A tyrosine on a loop near the N-terminus of the target, S-adenosylmethionine decarboxylase from Flavobacteriaceae, stood out at this site: two helices of the starting 86-residue minibinder met around its ring. The rest of the binder's contact surface lay across β-strands and neighboring loops. All structures and binding effects here were computed, not measured, and may be mistaken.

Target sequence: MKKNNEKYIALKAEMFHFDTWLSTTNTDQLKHELETLLIDSGFNIVNFIEHNFPIKGYTAVWLLAESHLAIHTFPDQEKTYLQISSCNENKLAVLKQKIKIT

Starting binder: SNESSLKKLAEALVYIAYRESLVEIESLGAVSEESARKVFEEVVERRTKGGFAQIEDPEELKEFMEELEKAFEEAFEAIKEELKNQ

Predicted starting complex, target first:
Amino acid sequence: MKKNNEKYIALKAEMFHFDTWLSTTNTDQLKHELETLLIDSGFNIVNFIEHNFPIKGYTAVWLLAESHLAIHTFPDQEKTYLQISSCNENKLAVLKQKIKIT
Amino acid sequence: SNESSLKKLAEALVYIAYRESLVEIESLGAVSEESARKVFEEVVERRTKGGFAQIEDPEELKEFMEELEKAFEEAFEAIKEELKNQ
């Protein structure tokens, strides 16, 4: 996809945030389940970036049309940090209801 | 050309911060270039330290920080343009 004239697209709306800790560090499960969760919550995924750190941890970011979701795994602590922000409060609320992790 | 995943990550985090910073700049009335830069710096720091993994490999850290700085300055030019349009 070409992004001429769209590299820095301004958002002119209030931002809503949610963050939580997940109990899994399985990267394949995280990728699949979180991508499905985003799609089922109505988000449009524009880009996906991931990186495995050589010593420990996996970081992934889904760039969405009006938001983002990011994770980082801490395998030595058996937990994963999840953070999402969006200017679409309703989609975020749907995501929060569909996520099974506290 | 093939970009490293660390470069792509740095660019994504800065882009996220850019979008969030414009909202915060408007809310705070940070209309000067200096005040807008401080807001952007704080948002970028929040997105790179408060919610993401610490990079332990020195060469990866160096690459990430170099890419982050480059992305920061490019995005801040875009913030300055948005300030002119307000």
């Amino acid at each position: 996809m070409k992004k001429n004239n769209e590299k820095y697209i301004a958002l002119k709306a209030e931002m809503f945030h949610f963050d939580t800790w997940l109990s899994t560090t399985n990267t394949d499960q995280l990728k699949h389940e979180l991508e499905t969760l985003l799609i089922d919550s109505g988000f449009n995924i524009v880009n996906f970036i991931e990186h495995n750190f050589p010593i420990k941890g996996y970081t992934a970011v889904w760039l969405l049309a009006e938001s983002h979701l990011a994770i980082h795994t801490f395998p030595d602590q058996e937990k994963t940090y999840l953070q999402i922000s969006s200017c679409n409060e309703n989609k975020l609320a749907v995501l929060k209801q569909k996520i099974k992790i506290t | 050309s093939n970009e490293s995943s660390l470069k792509k990550l740095a660019e994504a985090l800065v882009y996220i911060a850019y979008r969030e910073s414009l909202v915060e700049i408007e809310s705070l009335g940070a209309v000067s270039e200096e005040s807008a830069r401080k807001v952007f710096e704080e948002v970028v720091e929040r997105r790179t330290k408060g919610g993401f993994a610490q990079i332990e490999d020195p060469e990866e850290l160096k690459e990430f920080m170099e890419e982050l700085e480059k992305a920061f300055e490019e995005a801040f030019e875009a913030i300055k343009e948005e300030l002119k349009n307000q």

The first mutant had glutamate in place of Ser4, early in the binder's helix 1, and computed binding went up. Neither side chain held a steady target contact, so the benefit was presumably indirect; glutamate often stabilizes the start of a helix. Elsewhere, the backbone of binder Gly51 gained a hydrogen bond to target His72. This mutant became the current lead.

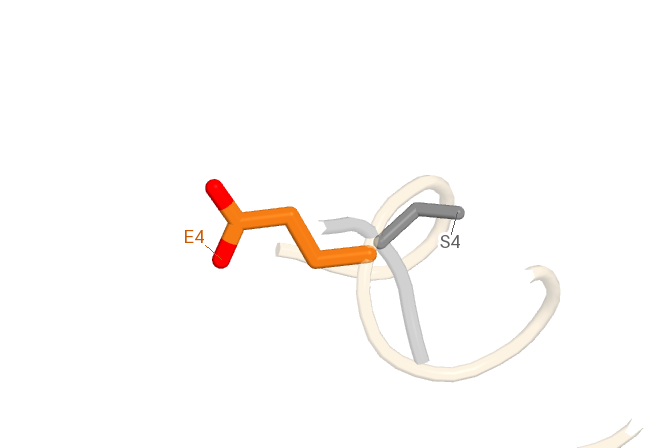
Glutamate in place of Ser4, with no target residue near enough to draw; close-ups show old side chains in gray, new ones in orange and target residues in blue. These views use one predicted model apiece and draw its polar contacts as dashes; the text goes by what most predictions agree on, which may be fewer bonds.

Methionine in place of Lys8, in helix 1, was disfavored by the calculation. Both side chains lay against target Ile49, but the binder lost hydrogen bonds to the Leu64 backbone and His72. Removing the charge brought no new packing in return.

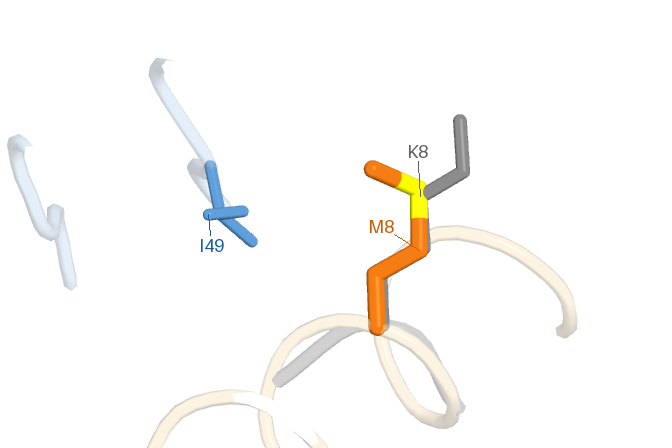
Methionine in place of Lys8, beside target Ile49.

With glutamate in place of Arg47, in helix 2, computed binding went down sharply. Arginine had hydrogen-bonded to target Gln83 and Ser85; glutamate bonded to Gln83 and His68, and the binder shifted. A shorter side chain that accepts hydrogen bonds apparently could not stand in for a long donor.

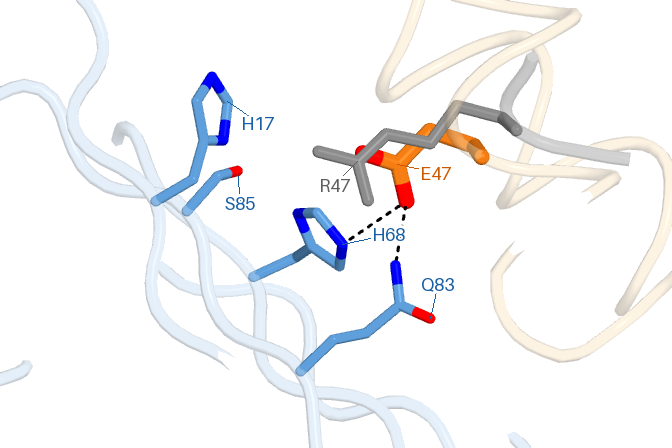
Glutamate in place of Arg47, with target His17, His68, Gln83 and Ser85.

Isoleucine in place of Val23 (helix 1), valine in place of Glu60 and threonine in place of Ala78 (both helix 3) together made binding much less likely, by the model. No reliable pose emerged. The original residues had touched target Lys12 and Ala13, hydrogen-bonded to His51 and rested on Tyr8, respectively. Valine cannot make that hydrogen bond, but no single replacement could be blamed.

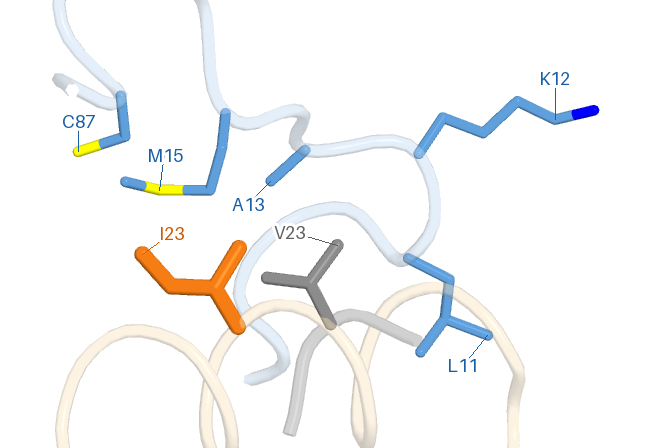
Isoleucine in place of Val23, near target Lys12, Ala13 and Met15.

Proline in place of Gln86, the binder's last residue, left computed binding about level. Either residue only grazed target Lys12, so there was little to lose. The current lead was kept.

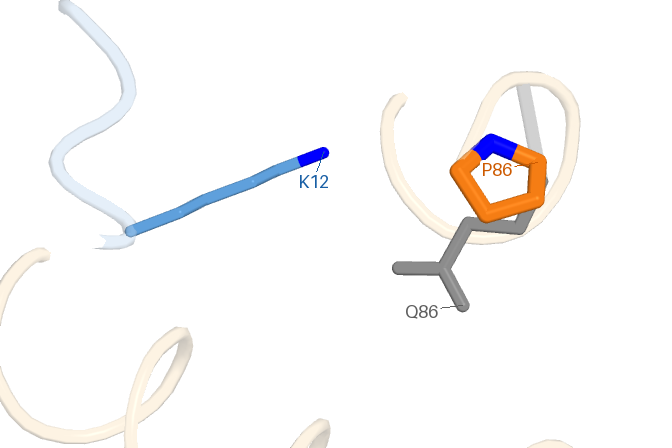
Proline in place of Gln86, beside target Lys12.

Histidine in place of Tyr18 and alanine in place of Glu20, both in helix 1, along with lysine in place of Glu56 in the loop after helix 2, underperformed badly in silico. The model could not place this binder with confidence. Tyr18 had lain on target Tyr8, Glu20 had brushed Met15, His68 and Ser85, and Glu56 had touched Ile55. Repulsion between the new lysine and target Lys56 was one possible cause.

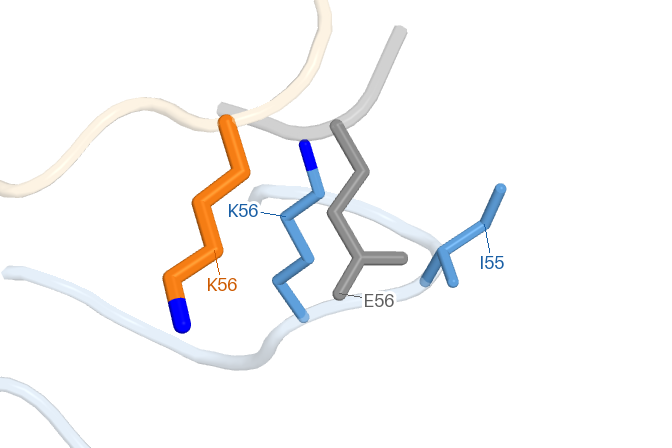
Lysine in place of Glu56, with target Ile55 and Lys56.

Tryptophan in place of Tyr15, in helix 1, was strongly disfavored by the calculation. Tyrosine had fitted against target Tyr8 and Leu63, whereas the mutant had no dependable pose. The larger indole may have been too bulky for that space.

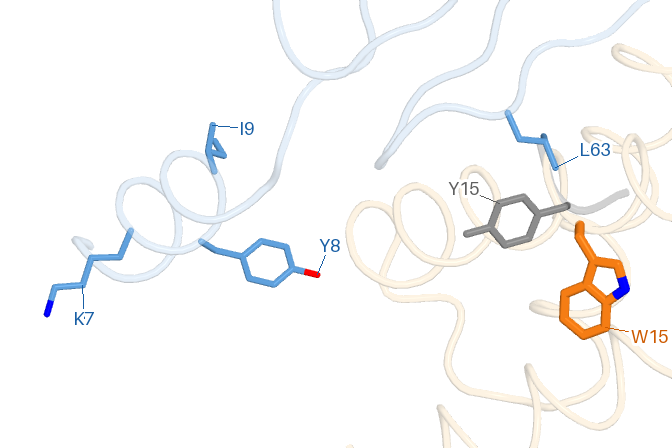
Tryptophan in place of Tyr15, among target Lys7, Tyr8, Ile9 and Leu63.

Aspartate in place of Glu11, also in helix 1, sent computed binding far down and left the pose uncertain. Glu11 had no steady target contact, so the interface did not explain this. Aspartate's poorer fit in helices may have mattered.

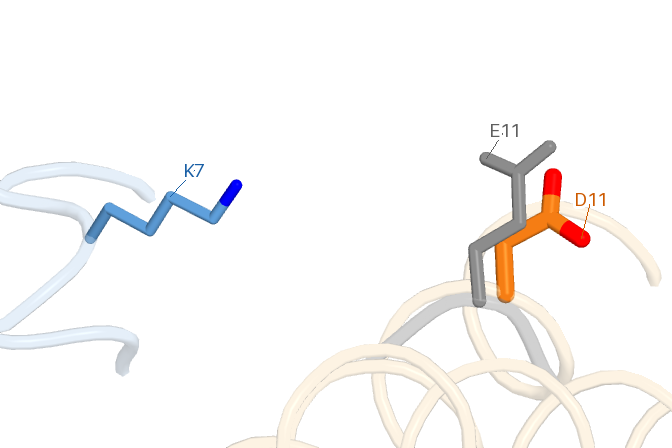
Aspartate in place of Glu11, near target Lys7.

A mutant with serine in place of Ala12, alanine in place of Val23 and tyrosine in place of Arg47 was far less likely to bind, by the model, and had no trustworthy pose. It put a hydroxyl where Ala12 had met target Ile49, trimmed the side chain touching Lys12 and Ala13, and removed the arginine that bonded to Gln83 and Ser85. Any of these could have contributed.

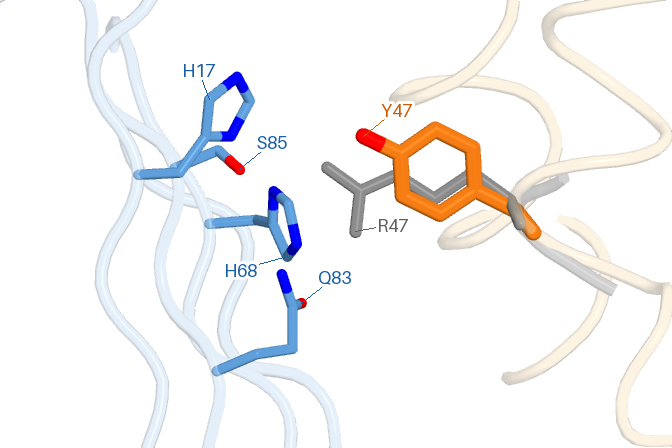
Tyrosine in place of Arg47, laid onto the earlier design's pose, with target His17, His68, Gln83 and Ser85.

Leucine in place of both Ile16 and Val23, with glutamate in place of Gln86, underperformed by a wide margin in silico. Again the binder's position was unresolved. Ile16 had nestled against target Leu63 and His68, and Val23 against Lys12 and Ala13, while Gln86 had hardly reached the target. Leucine kept both helix 1 positions nonpolar, so shape may have mattered, though the replacements were not tested separately.

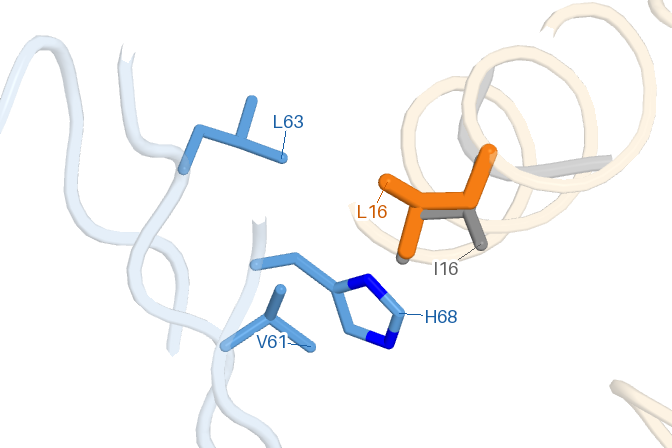
Leucine in place of Ile16, with target Val61, Leu63 and His68.

With arginine in place of Glu11, glutamine in place of Glu56 and asparagine in place of Glu60, computed binding went down steeply. Position 11 still made no steady contact, and position 56 moved from target Ile55 to Lys56. The shorter Asn60 lost glutamate's hydrogen bond to His51 and its packing on Phe53 and Pro54, and the pose shifted. That loss was a plausible cause, as was the combined removal of negative charge.

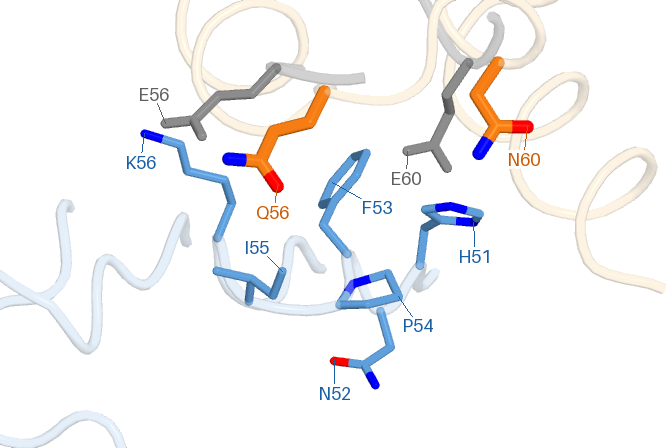
Glutamine in place of Glu56 and asparagine in place of Glu60, along target His51 to Lys56.

Alanine in place of Gly51 and methionine in place of Ala53, both in helix 2, with serine in place of Glu69 in helix 3, were strongly favored by the calculation. Ala51 kept the backbone hydrogen bond to target His72 and may have steadied the helix. Met53 reached target Phe74, where alanine had made no steady contact, while position 69 stayed out of the interface. The gain belonged to the set, and all three replacements entered the current lead.

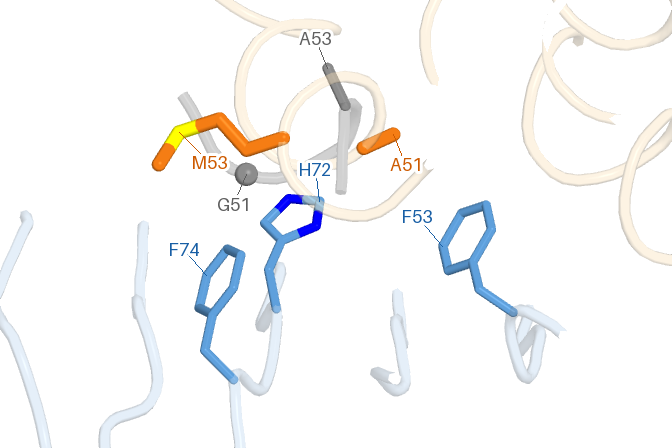
Alanine in place of Gly51 and methionine in place of Ala53, with the old binder laid onto the new pose, near target Phe53, His72 and Phe74.

Methionine in place of Gly50, in helix 2, outperformed the current lead in silico. Glycine had scarcely touched target His72 and Phe74; methionine packed against both and also against Trp21 and Tyr81. A flexible nonpolar side chain suits such an aromatic cluster, and filling it seemingly outweighed the loss of Ala51's hydrogen bond to His72. Met50 was carried forward.

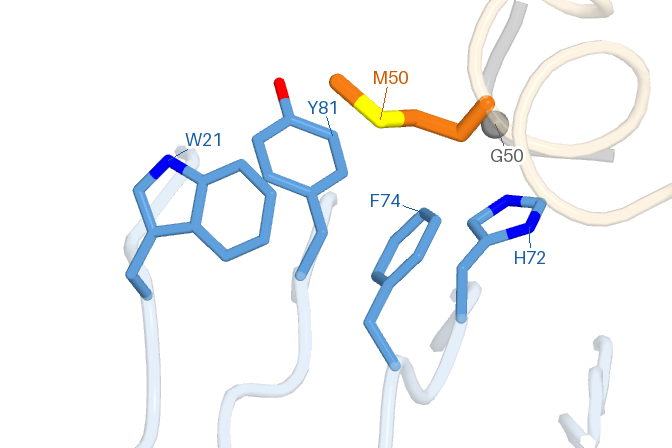
Methionine in place of Gly50, among target Trp21, His72, Phe74 and Tyr81.

Phenylalanine in place of Met50 made no appreciable difference to computed binding. The ring met the same target residues, suggesting that nonpolar bulk mattered more than exact shape. Methionine stayed.

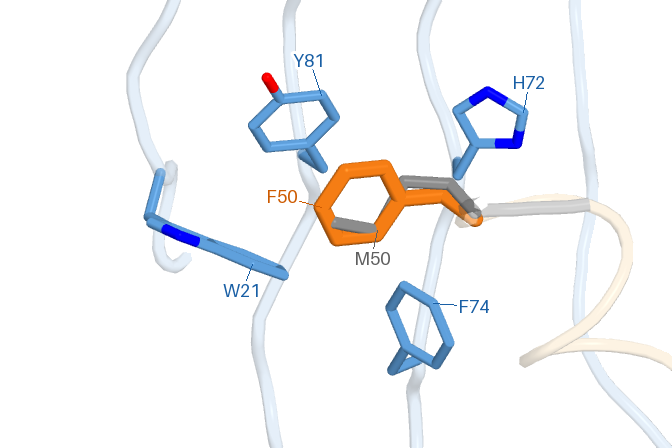
Phenylalanine in place of Met50, among target Trp21, His72, Phe74 and Tyr81.

Isoleucine in place of Tyr18 was about as likely to bind, by the model, and was not adopted. Position 18 lost its contact with target Tyr8, as did binder Tyr15, while binder Arg19 moved from Leu11 toward Met15 and Cys87. The ring at position 18 thus appeared dispensable in this design.

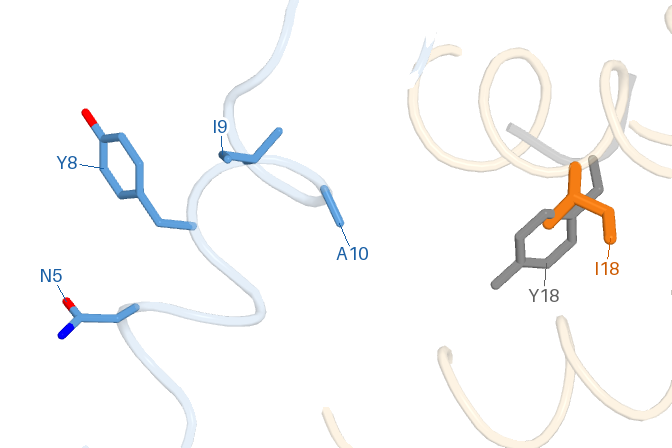
Isoleucine in place of Tyr18, near target Asn5, Tyr8, Ile9 and Ala10.

Threonine in place of Ala51 performed on a par with the current lead in silico. Alanine had only skimmed target Phe53 and His72; threonine packed on the first and hydrogen-bonded to the second. Its weaker helix preference may have offset those contacts, and alanine remained.

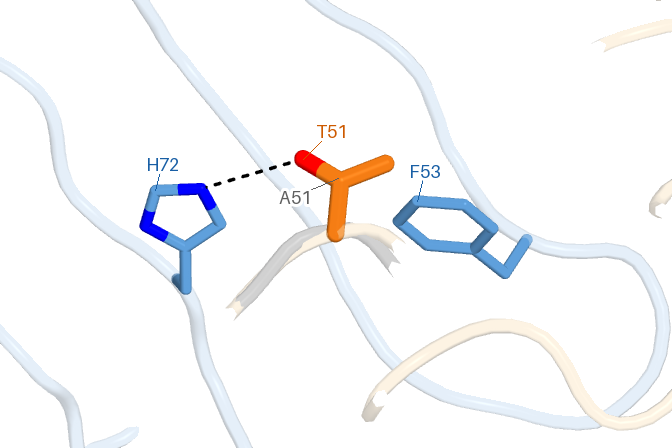
Threonine in place of Ala51, with target Phe53 and His72.

Phenylalanine in place of Glu81, late in helix 3, was neither favored nor disfavored by the calculation. Glutamate had made no steady contact, and the ring lay against target Lys2 and Asn4. That polar, probably mobile terminus may have offered little burial, and Glu81 was retained.

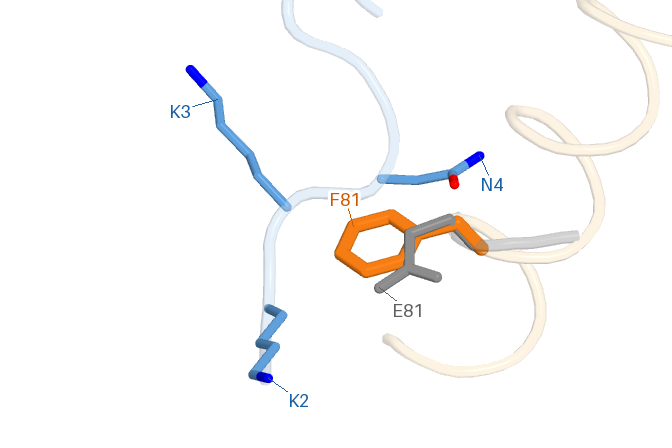
Phenylalanine in place of Glu81, beside target Lys2, Lys3 and Asn4.

Alanine in place of Met53 left computed binding essentially unchanged. Alanine also touched target Phe74, so with Met50 present, a long side chain at position 53 seemed unnecessary. The current lead kept its methionine.

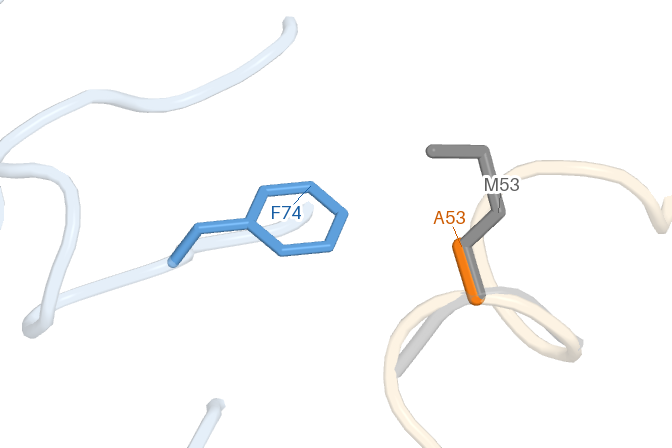
Alanine in place of Met53, beside target Phe74.

The best design overall therefore carried Glu4, Met50, Ala51, Met53 and Ser69. Its modelled interface was confident, and it far outperformed the starting binder in silico.

Final binder: SNEESLKKLAEALVYIAYRESLVEIESLGAVSEESARKVFEEVVERRTKMAFMQIEDPEELKEFMEELSKAFEEAFEAIKEELKNQ

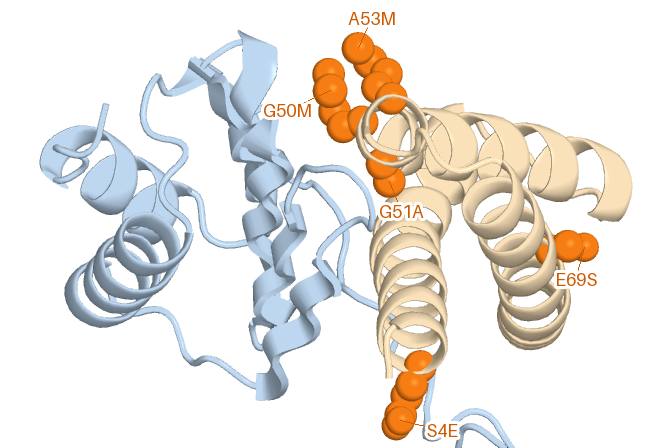
The final complex, with the target in pale blue, the binder in pale orange and side chains that differ from the start as orange spheres.

For this target, the predictions favored a large nonpolar side chain, methionine or phenylalanine, at binder position 50, against target Trp21, His72, Phe74 and Tyr81. Nearby, alanine or threonine served at position 51, and methionine or alanine at 53. Along helix 1, the favored design kept Ala12 on target Ile49, Tyr15 on Tyr8 and Leu63, Ile16 on His68 and Val23 against Ala13 to Met15. Its hydrogen bonds included Arg19 to the backbone of Leu64, Ala65 and Ser67, Gln54 to Thr59 and His72, and Glu60 to His51, while Glu56 and Glu74 paired with target Lys56 and Lys7. Of these helix 1 and polar contacts, only Tyr15's position was tested alone.

The calculation favored glutamate at binder position 4 and disfavored methionine at 8, aspartate at 11, tryptophan at 15 and glutamate at 47. Every combination that altered Val23, Glu56 or Glu60 also fared poorly, which argued for caution there. Extra contacts at the polar rim of the site brought no predicted gain, whereas filling the aromatic cluster did.